Substitutions in a minibinder against a Mesorhizobium sugar phosphate isomerase/epimerase family protein

The target was a sugar phosphate isomerase/epimerase family protein from an unclassified Mesorhizobium.

Target sequence: MPRTISVSTALFDGYSMELAIGEIALAGAIHVEPAFIRGYVDFEEGMFTTTNASRLRATAEAAGLGIKAVSAHLDLSGPDAVDALSRRIAFAAGLGASSLITNAGPMTKRAGIRKAIDAVLPRLEQSGVALALENPGHGRGDLLGNARM

Starting binder sequence: MRIVHIDRYDLKPGDDLDEVLDDLAARYADEDGILTITVDSPEAAAELRAAGFLERLRRLEKAA

A model of the two together, with the target as the first chain:
């Protein structure tokens, strides 16, 4: 299978998701990666709903774009990680994405991060969404993104 | 359980965008997975937009 080329909406920090999708489509892309990353894009935790996922998916489809992955970063070591991650998994599934990308958190909290991931494994399996963990410094998959565990 | 291969390329303000896209298409032509074109900072995103590099994101479908 040829490699899928996708364009991140992080390139359009400060713009609406609709504007970013339109510009990415005009540039000739076939796939978009919606990005929800603190410091790049303003967003509220409450936006991660199946209704909003359906709306965003429809916007991308109307522009002729597919969604293979979504970036929705959070610190997996935080006290709300399981709930926040569960919302993001459902959101990714609603988008039709096969992958959810997030930061893992500090290495000193690895046990808590693994515990959060273990807690959401049934949701990942039920949805078919793969969890990809991204270290700082883009362009590196980490072992969970490649092994899904 | 699925294994997903996701790679990223962070665009930089000094990049020749047409060369970058051509190089990425050649480099990843034989590999399955996802290559995501992105940036490594909000400052880089703003610089790329100011430089007009984003208007050059043509032919991404041929990079696969």

Every structure and binding effect here was computed, and none was measured.

The first mutant carried D7P, L21I, D32P and T36S, and it ranked higher than the starting design. In the binder's loops, P7 traded a salt bridge with target R3 for packing against it, and P32 rested on target P2 where the aspartate had hydrogen-bonded to the backbone of target M1. On the second strand, S36 kept the hydrogen bond to target E33, while position 21 had no steady contact before or after. The pose shifted, and binder R2 gained a backbone hydrogen bond with target L131, which may have helped. All four substitutions passed into the reference, the best design so far.

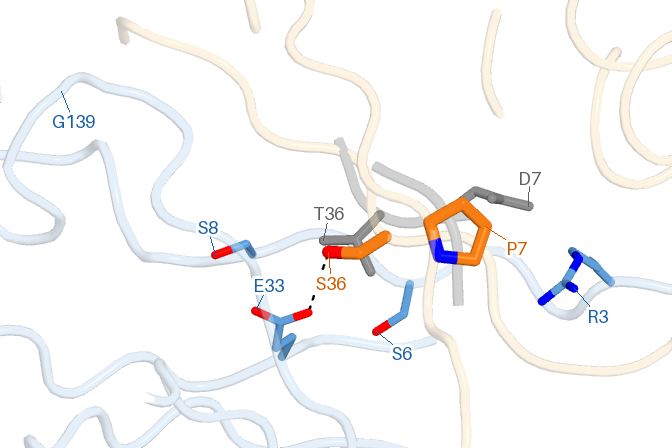
T36S and D7P near target R3, S8 and E33, with old side chains gray, new ones orange and target residues blue. Only one of the repeated predictions is pictured each time, with dashes for its possible hydrogen bonds; some don't hold up in repeat predictions, and the text doesn't count them.

With I6V, A25V, G33E and L35W, the modelled interface deteriorated sharply. Binder G33 and L35 had paired backbone to backbone with the target strand at T4 and S6, I6 had lain against target I101 and A132, and A25 had grazed target M1. The mutant could not be placed reliably. Larger side chains may have disturbed the strand pairing.

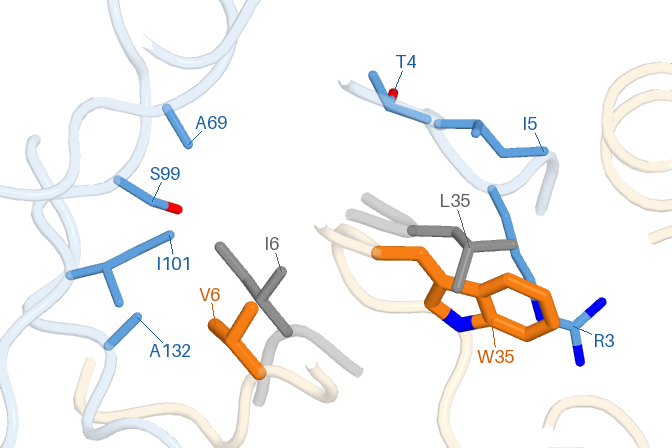
L35W and I6V, with target R3, T4, I5, I101 and A132.

E31Y with I34S came out behind in the prediction. Binder E31 had formed a salt bridge with target R3, and I34, on the second strand, had leaned on target K68. No dependable pose emerged, but serine would offer little nonpolar surface to the long stem of that lysine.

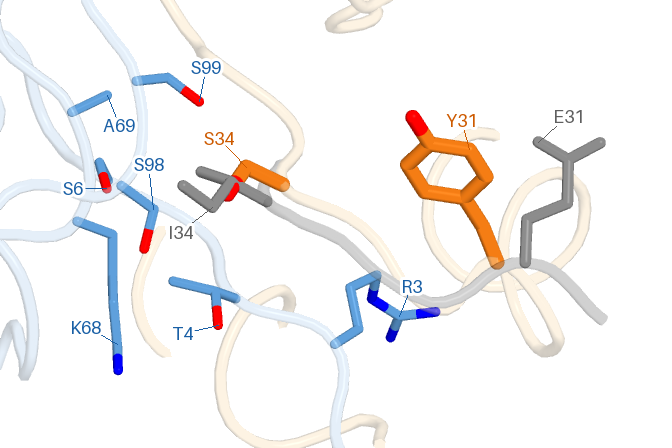
I34S and E31Y beside target R3, T4 and K68.

The pair I6V and P7G ranked lower than the reference. These binder loop residues had covered target I101, A132 and R3, and their new contacts were uncertain. A shorter side chain next to a flexible glycine could plausibly have loosened the loop.

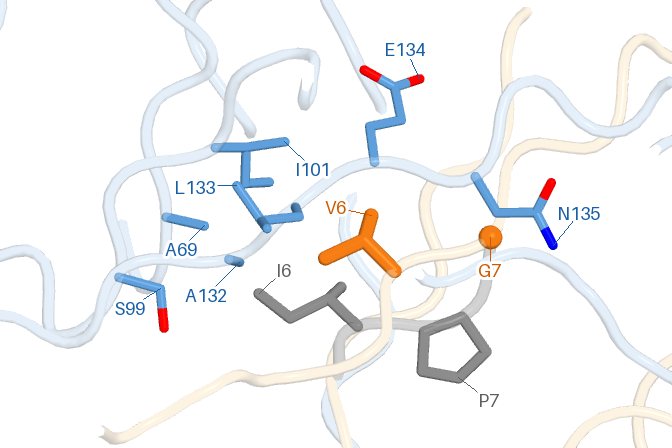
I6V and P7G, shown with target I101, A132 and E134.

Y28F and A29P together were predicted to be harmful. Y28, in the binder's first helix, had rested against target M1 and R3, while A29 only brushed target M1 and P2. Without a trustworthy pose, the loss of the hydroxyl could not be separated from the constraint that proline puts on the backbone.

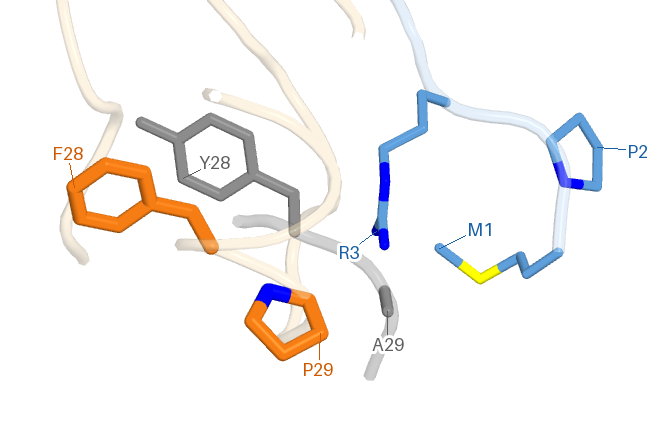
Y28F and A29P next to target M1, P2 and R3.

A mutant with V4A and P32K was inferior by the score. Binder V4 had sat against target A130 and A132 while its backbone bonded to L131, and binder P32 had touched target P2. The new arrangement was unresolved. Alanine may have covered too little of the strand, or lysine may have been unwelcome near target R3.

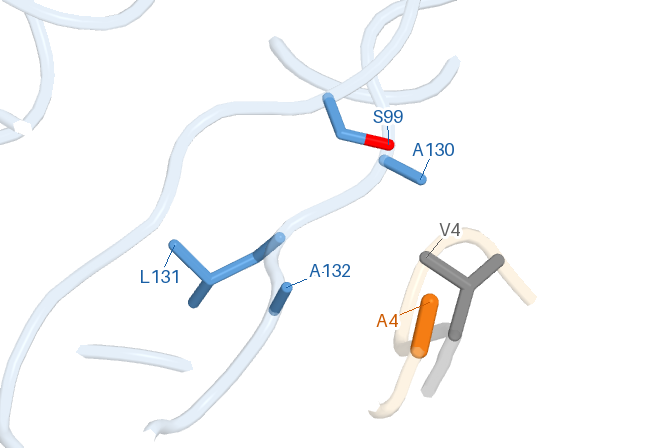
V4A alongside target A130, L131 and A132.

T38Y with S41R was predicted to be harmless, ranking about level with the reference. On the binder's second strand, threonine had scarcely reached target S8 and L11, whereas tyrosine packed against both and against A10. Binder R41 found no steady partner, and among other changes the salt bridge from binder R8 to target E33 disappeared. Gains and losses may have cancelled, and neither substitution was kept.

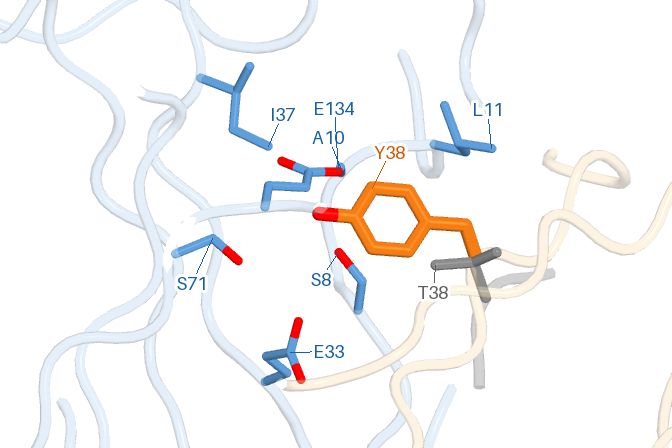
T38Y with target S8, A10 and L11.

R8H, Y28V, D30Y and G33K, made together, ranked far lower. R8, on the binder's first strand, had formed salt bridges with target E33 and E134, which a shorter, mostly neutral histidine would struggle to replace. However, the packing at binder Y28 and the strand pairing at G33 were also at stake, whereas D30 had been marginal. The prediction settled on no clear pose to distinguish these causes.

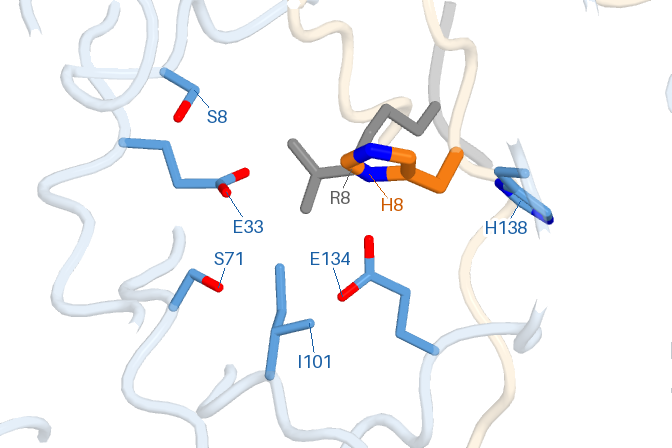
R8H among target E33, S71 and E134.

The combination of R2G and L54V fell far behind in the prediction. Binder R2 had lain along target L124 and E125, and L54, in the third helix, had met target V7 and A27 through A29. Both substitutions removed side-chain surface, which may explain why the binder had no convincing placement.

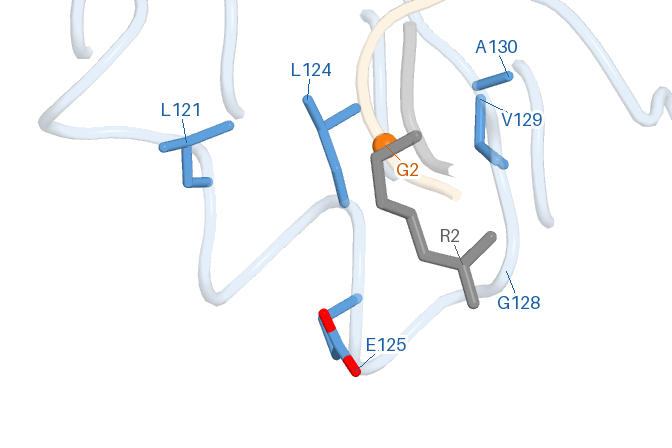
R2G near target L121, L124 and E125.

The modelled interface deteriorated with I34Q, R49L, L54Y and E61S. In the reference, binder I34 had contacted target K68, R49 had hydrogen-bonded to the backbone of target L26, L54 had packed around target A27, and E61 had reached target M1, R3 and I5. With such scattered changes and no reliable structure, the cause remained open.

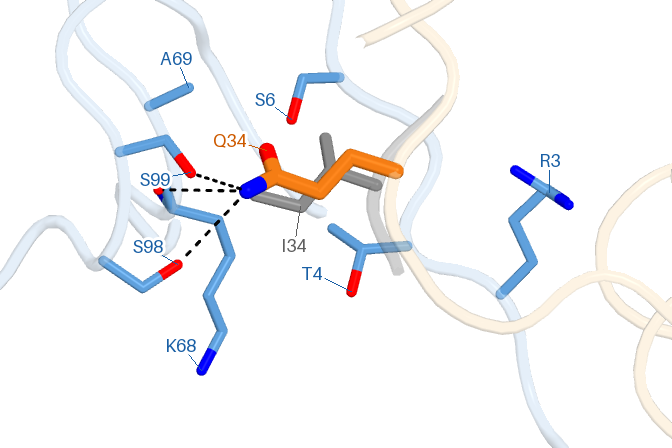
I34Q, shown with target R3, T4 and K68.

E31M plus P32G also ranked lower. These substitutions removed the charge that paired with target R3 and the ring that rested on target P2. The resulting pose was uncertain, so a more flexible binder loop was only one possible explanation.

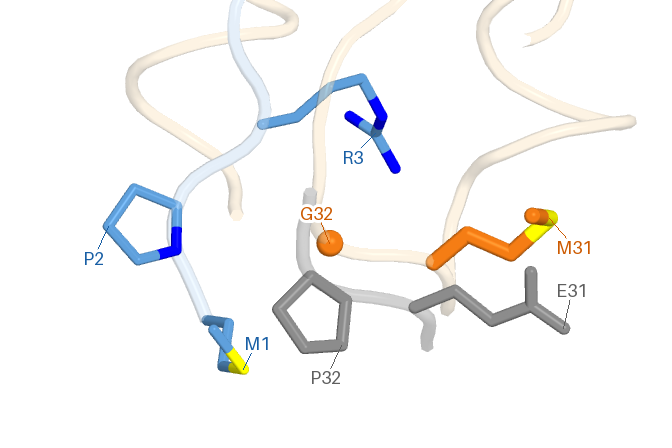
E31M and P32G beside target M1, P2 and R3.

With E31Q and E61I, the modelled interface improved greatly. Binder Q31 gave up the salt bridge and only grazed target R3, so that bridge was evidently dispensable here. The pose shifted, and position 61 in the third helix left the target's N-terminal residues to pack against its L26 and A27, a nonpolar patch that suits isoleucine. Binder L17 also gained target V7 and A27, and binder L11 met the target's own L11. This wider hydrophobic contact probably contributed, although neither substitution was tested alone. Both entered the reference.

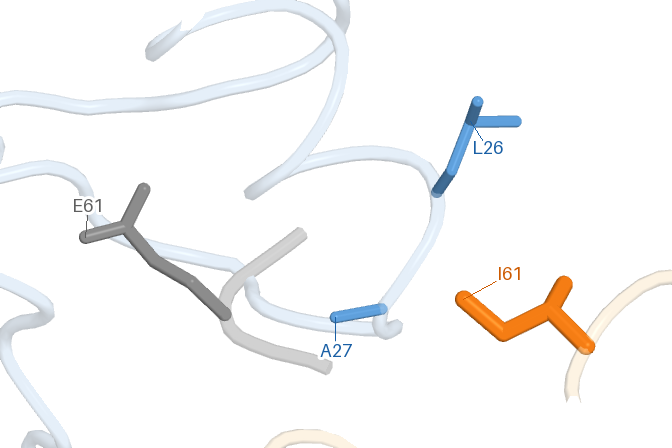
E61I with target L26 and A27, the old binder laid onto the new pose.

Against this reference, R2G with A25G was far inferior by the score. Binder G2 kept the backbone hydrogen bond to target L131 but lost the packing on L124 and E125, and G25 lost a faint contact with target I5. The binder also moved, drawing its L17 away from target V7 and A27. Backbone pairing alone may not have been enough at position 2, though glycine could also have weakened the first helix.

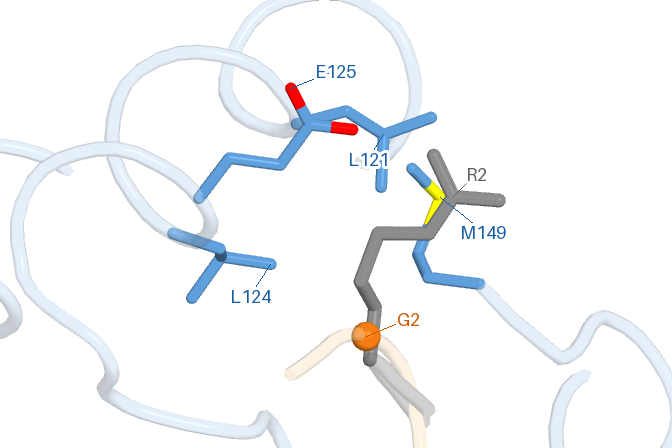
R2G, shown with target L121, L124 and E125.

L11F and I61R came out ahead in the prediction. Binder F11 kept the loop's contact with target L11, now through a larger side chain. Binder R61 still lay against target L26 and added a salt bridge to E23, as arginine can do with its nonpolar stem and charged tip. Binder I37 and L48 also closed onto target L11. Either the charge pair or the added packing could account for the gain, and this mutant became the reference.

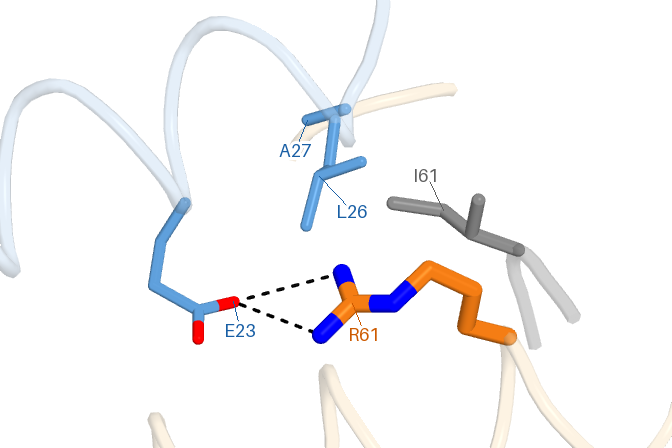
I61R beside target E23, L26 and A27.

The set R2A, G33R, R49Q and R58Y was predicted to be very harmful. From the binder's second and third helices, R49 and R58 had formed salt bridges with target D13 and E23, respectively, which neutral replacements could not preserve. The packing residue at position 2 and the strand-pairing glycine changed as well, and no credible pose remained.

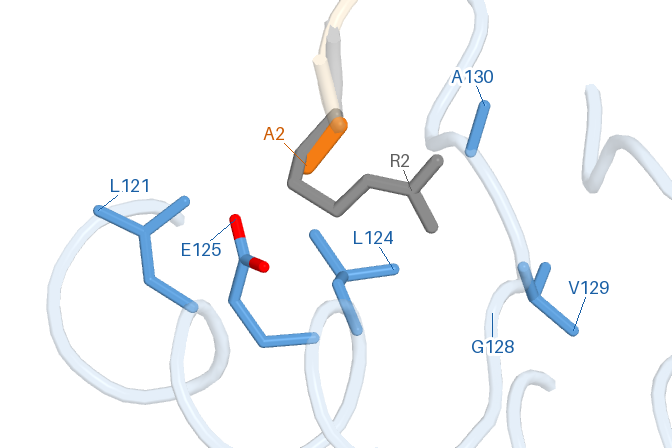
R2A near target L124, E125 and A130.

I34Y, V39W, L48V and E55V together ranked far below the reference. Binder I34 had contacted target T4 and K68, V39 had nestled among target A10, L11 and Y40, and L48 had also met target L11. Binder E55 had hardly reached target Y15. The aromatic replacements may have been too bulky, but the model was too uncertain to show it.

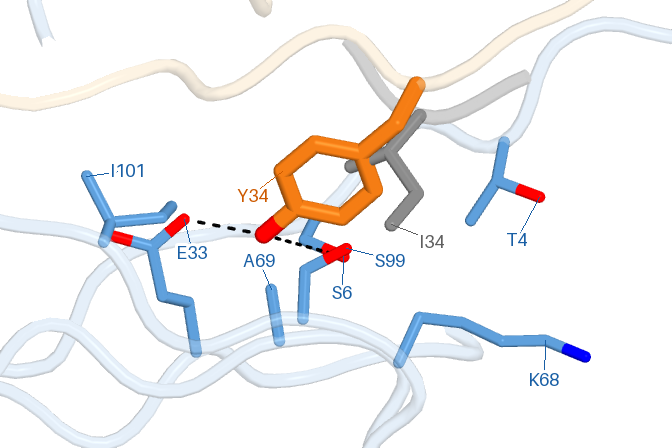
I34Y with target T4, S6 and K68.

When V39W was paired with Y28Q, the modelled interface again deteriorated severely. Binder Y28 had packed against target R3, and the mutant had no well-defined placement. A second poor result with tryptophan suggested limited room beside target A10, L11 and Y40, although losing the tyrosine ring could also have mattered.

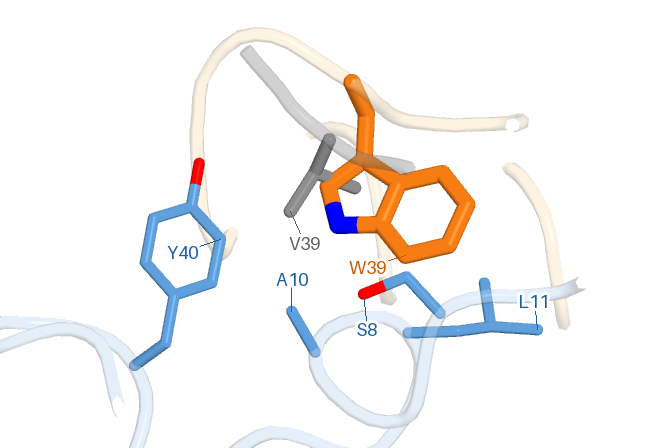
V39W among target S8, A10, L11 and Y40.

R2H with L54R came out far behind in the prediction. Binder H2 retained the arginine's contacts and added target L121, so the contacts there did not explain the drop. Binder R54 stayed on target Y15 and L19 but lost the leucine's contact with E23, and binder L57 came away from target F12. A charge at position 54 may have unsettled the packing of the third helix.

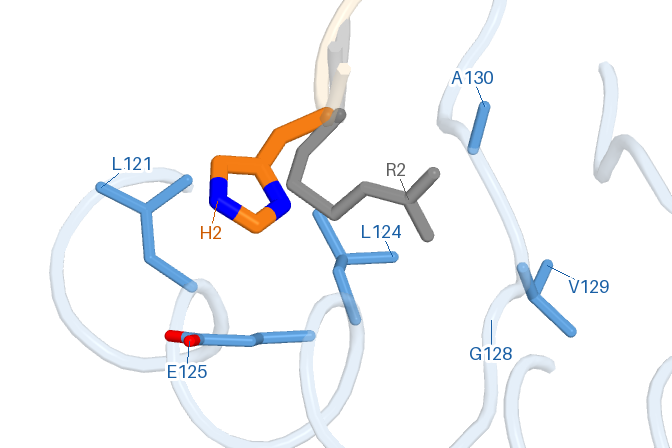
R2H beside target L121, L124 and E125.

F11H and L24I proved far inferior by the score. Binder H11 no longer held target L11, and position 24 in the first helix lost its slight contact with target I5. As the pose shifted, binder L17 left target V7, L11 and A27. The more polar histidine, or a beta-branched isoleucine in the helix, may have disrupted this hydrophobic cluster.

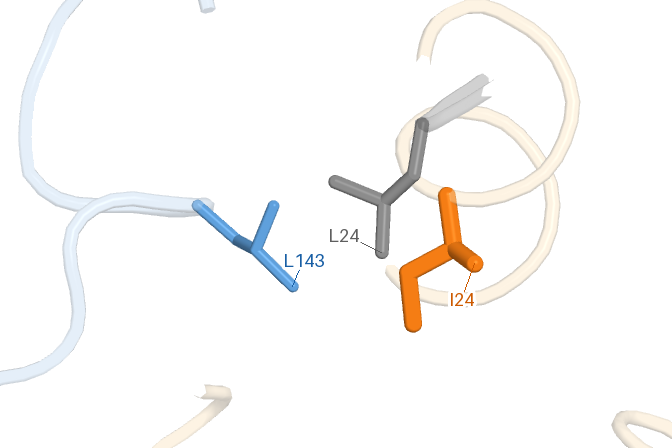
L24I with target L143, the old binder laid onto the new pose.

The best design overall was therefore the reference that gained L11F and I61R. It ranked far higher than the start and differed from it by D7P, L11F, L21I, E31Q, D32P, T36S and E61R, and its interface was predicted with confidence.

Final binder sequence: MRIVHIPRYDFKPGDDLDEVIDDLAARYADQPGILSITVDSPEAAAELRAAGFLERLRRLRKAA

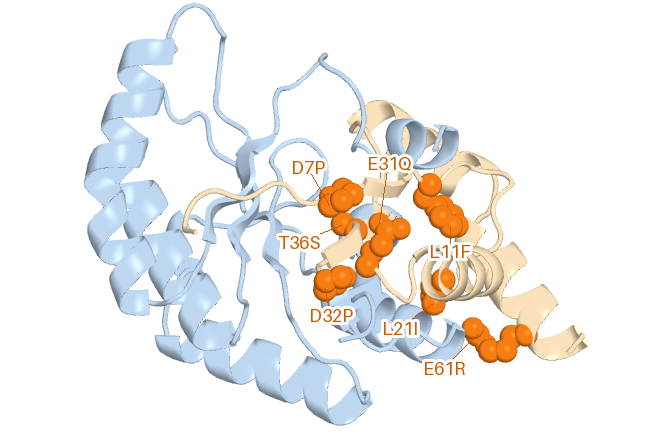
The whole final complex, with the target pale blue, the binder pale orange and the side chains that differ from the start as orange spheres.

So what did this target want from a binder? The predictions favored backbone pairing in two places, with binder G33, L35 and I37 along target T4, S6 and S8, and binder R2 and V4 against target L131. They also favored broad hydrophobic cover. Binder F11, L17, I37, V39, L48 and F53 gathered around target L11, binder L17 and I21 covered target V7 and A27, and binder L54 lay on target Y15 and L19. Arginines suited the acidic sites, with binder R8 facing target E33 and E134, R49 facing target D13, and R58 and R61 facing target E23.

Because every mutant combined substitutions, the cautions were inferences. The predictions favored keeping arginine at binder position 2, tyrosine at 28, glycine at 33 and isoleucine at 34, since every mutant that replaced one of them ranked lower. They also argued against tryptophan at 35 or 39, against polar or charged side chains at 11 and 54, and against new glycines in the loops that touched the target.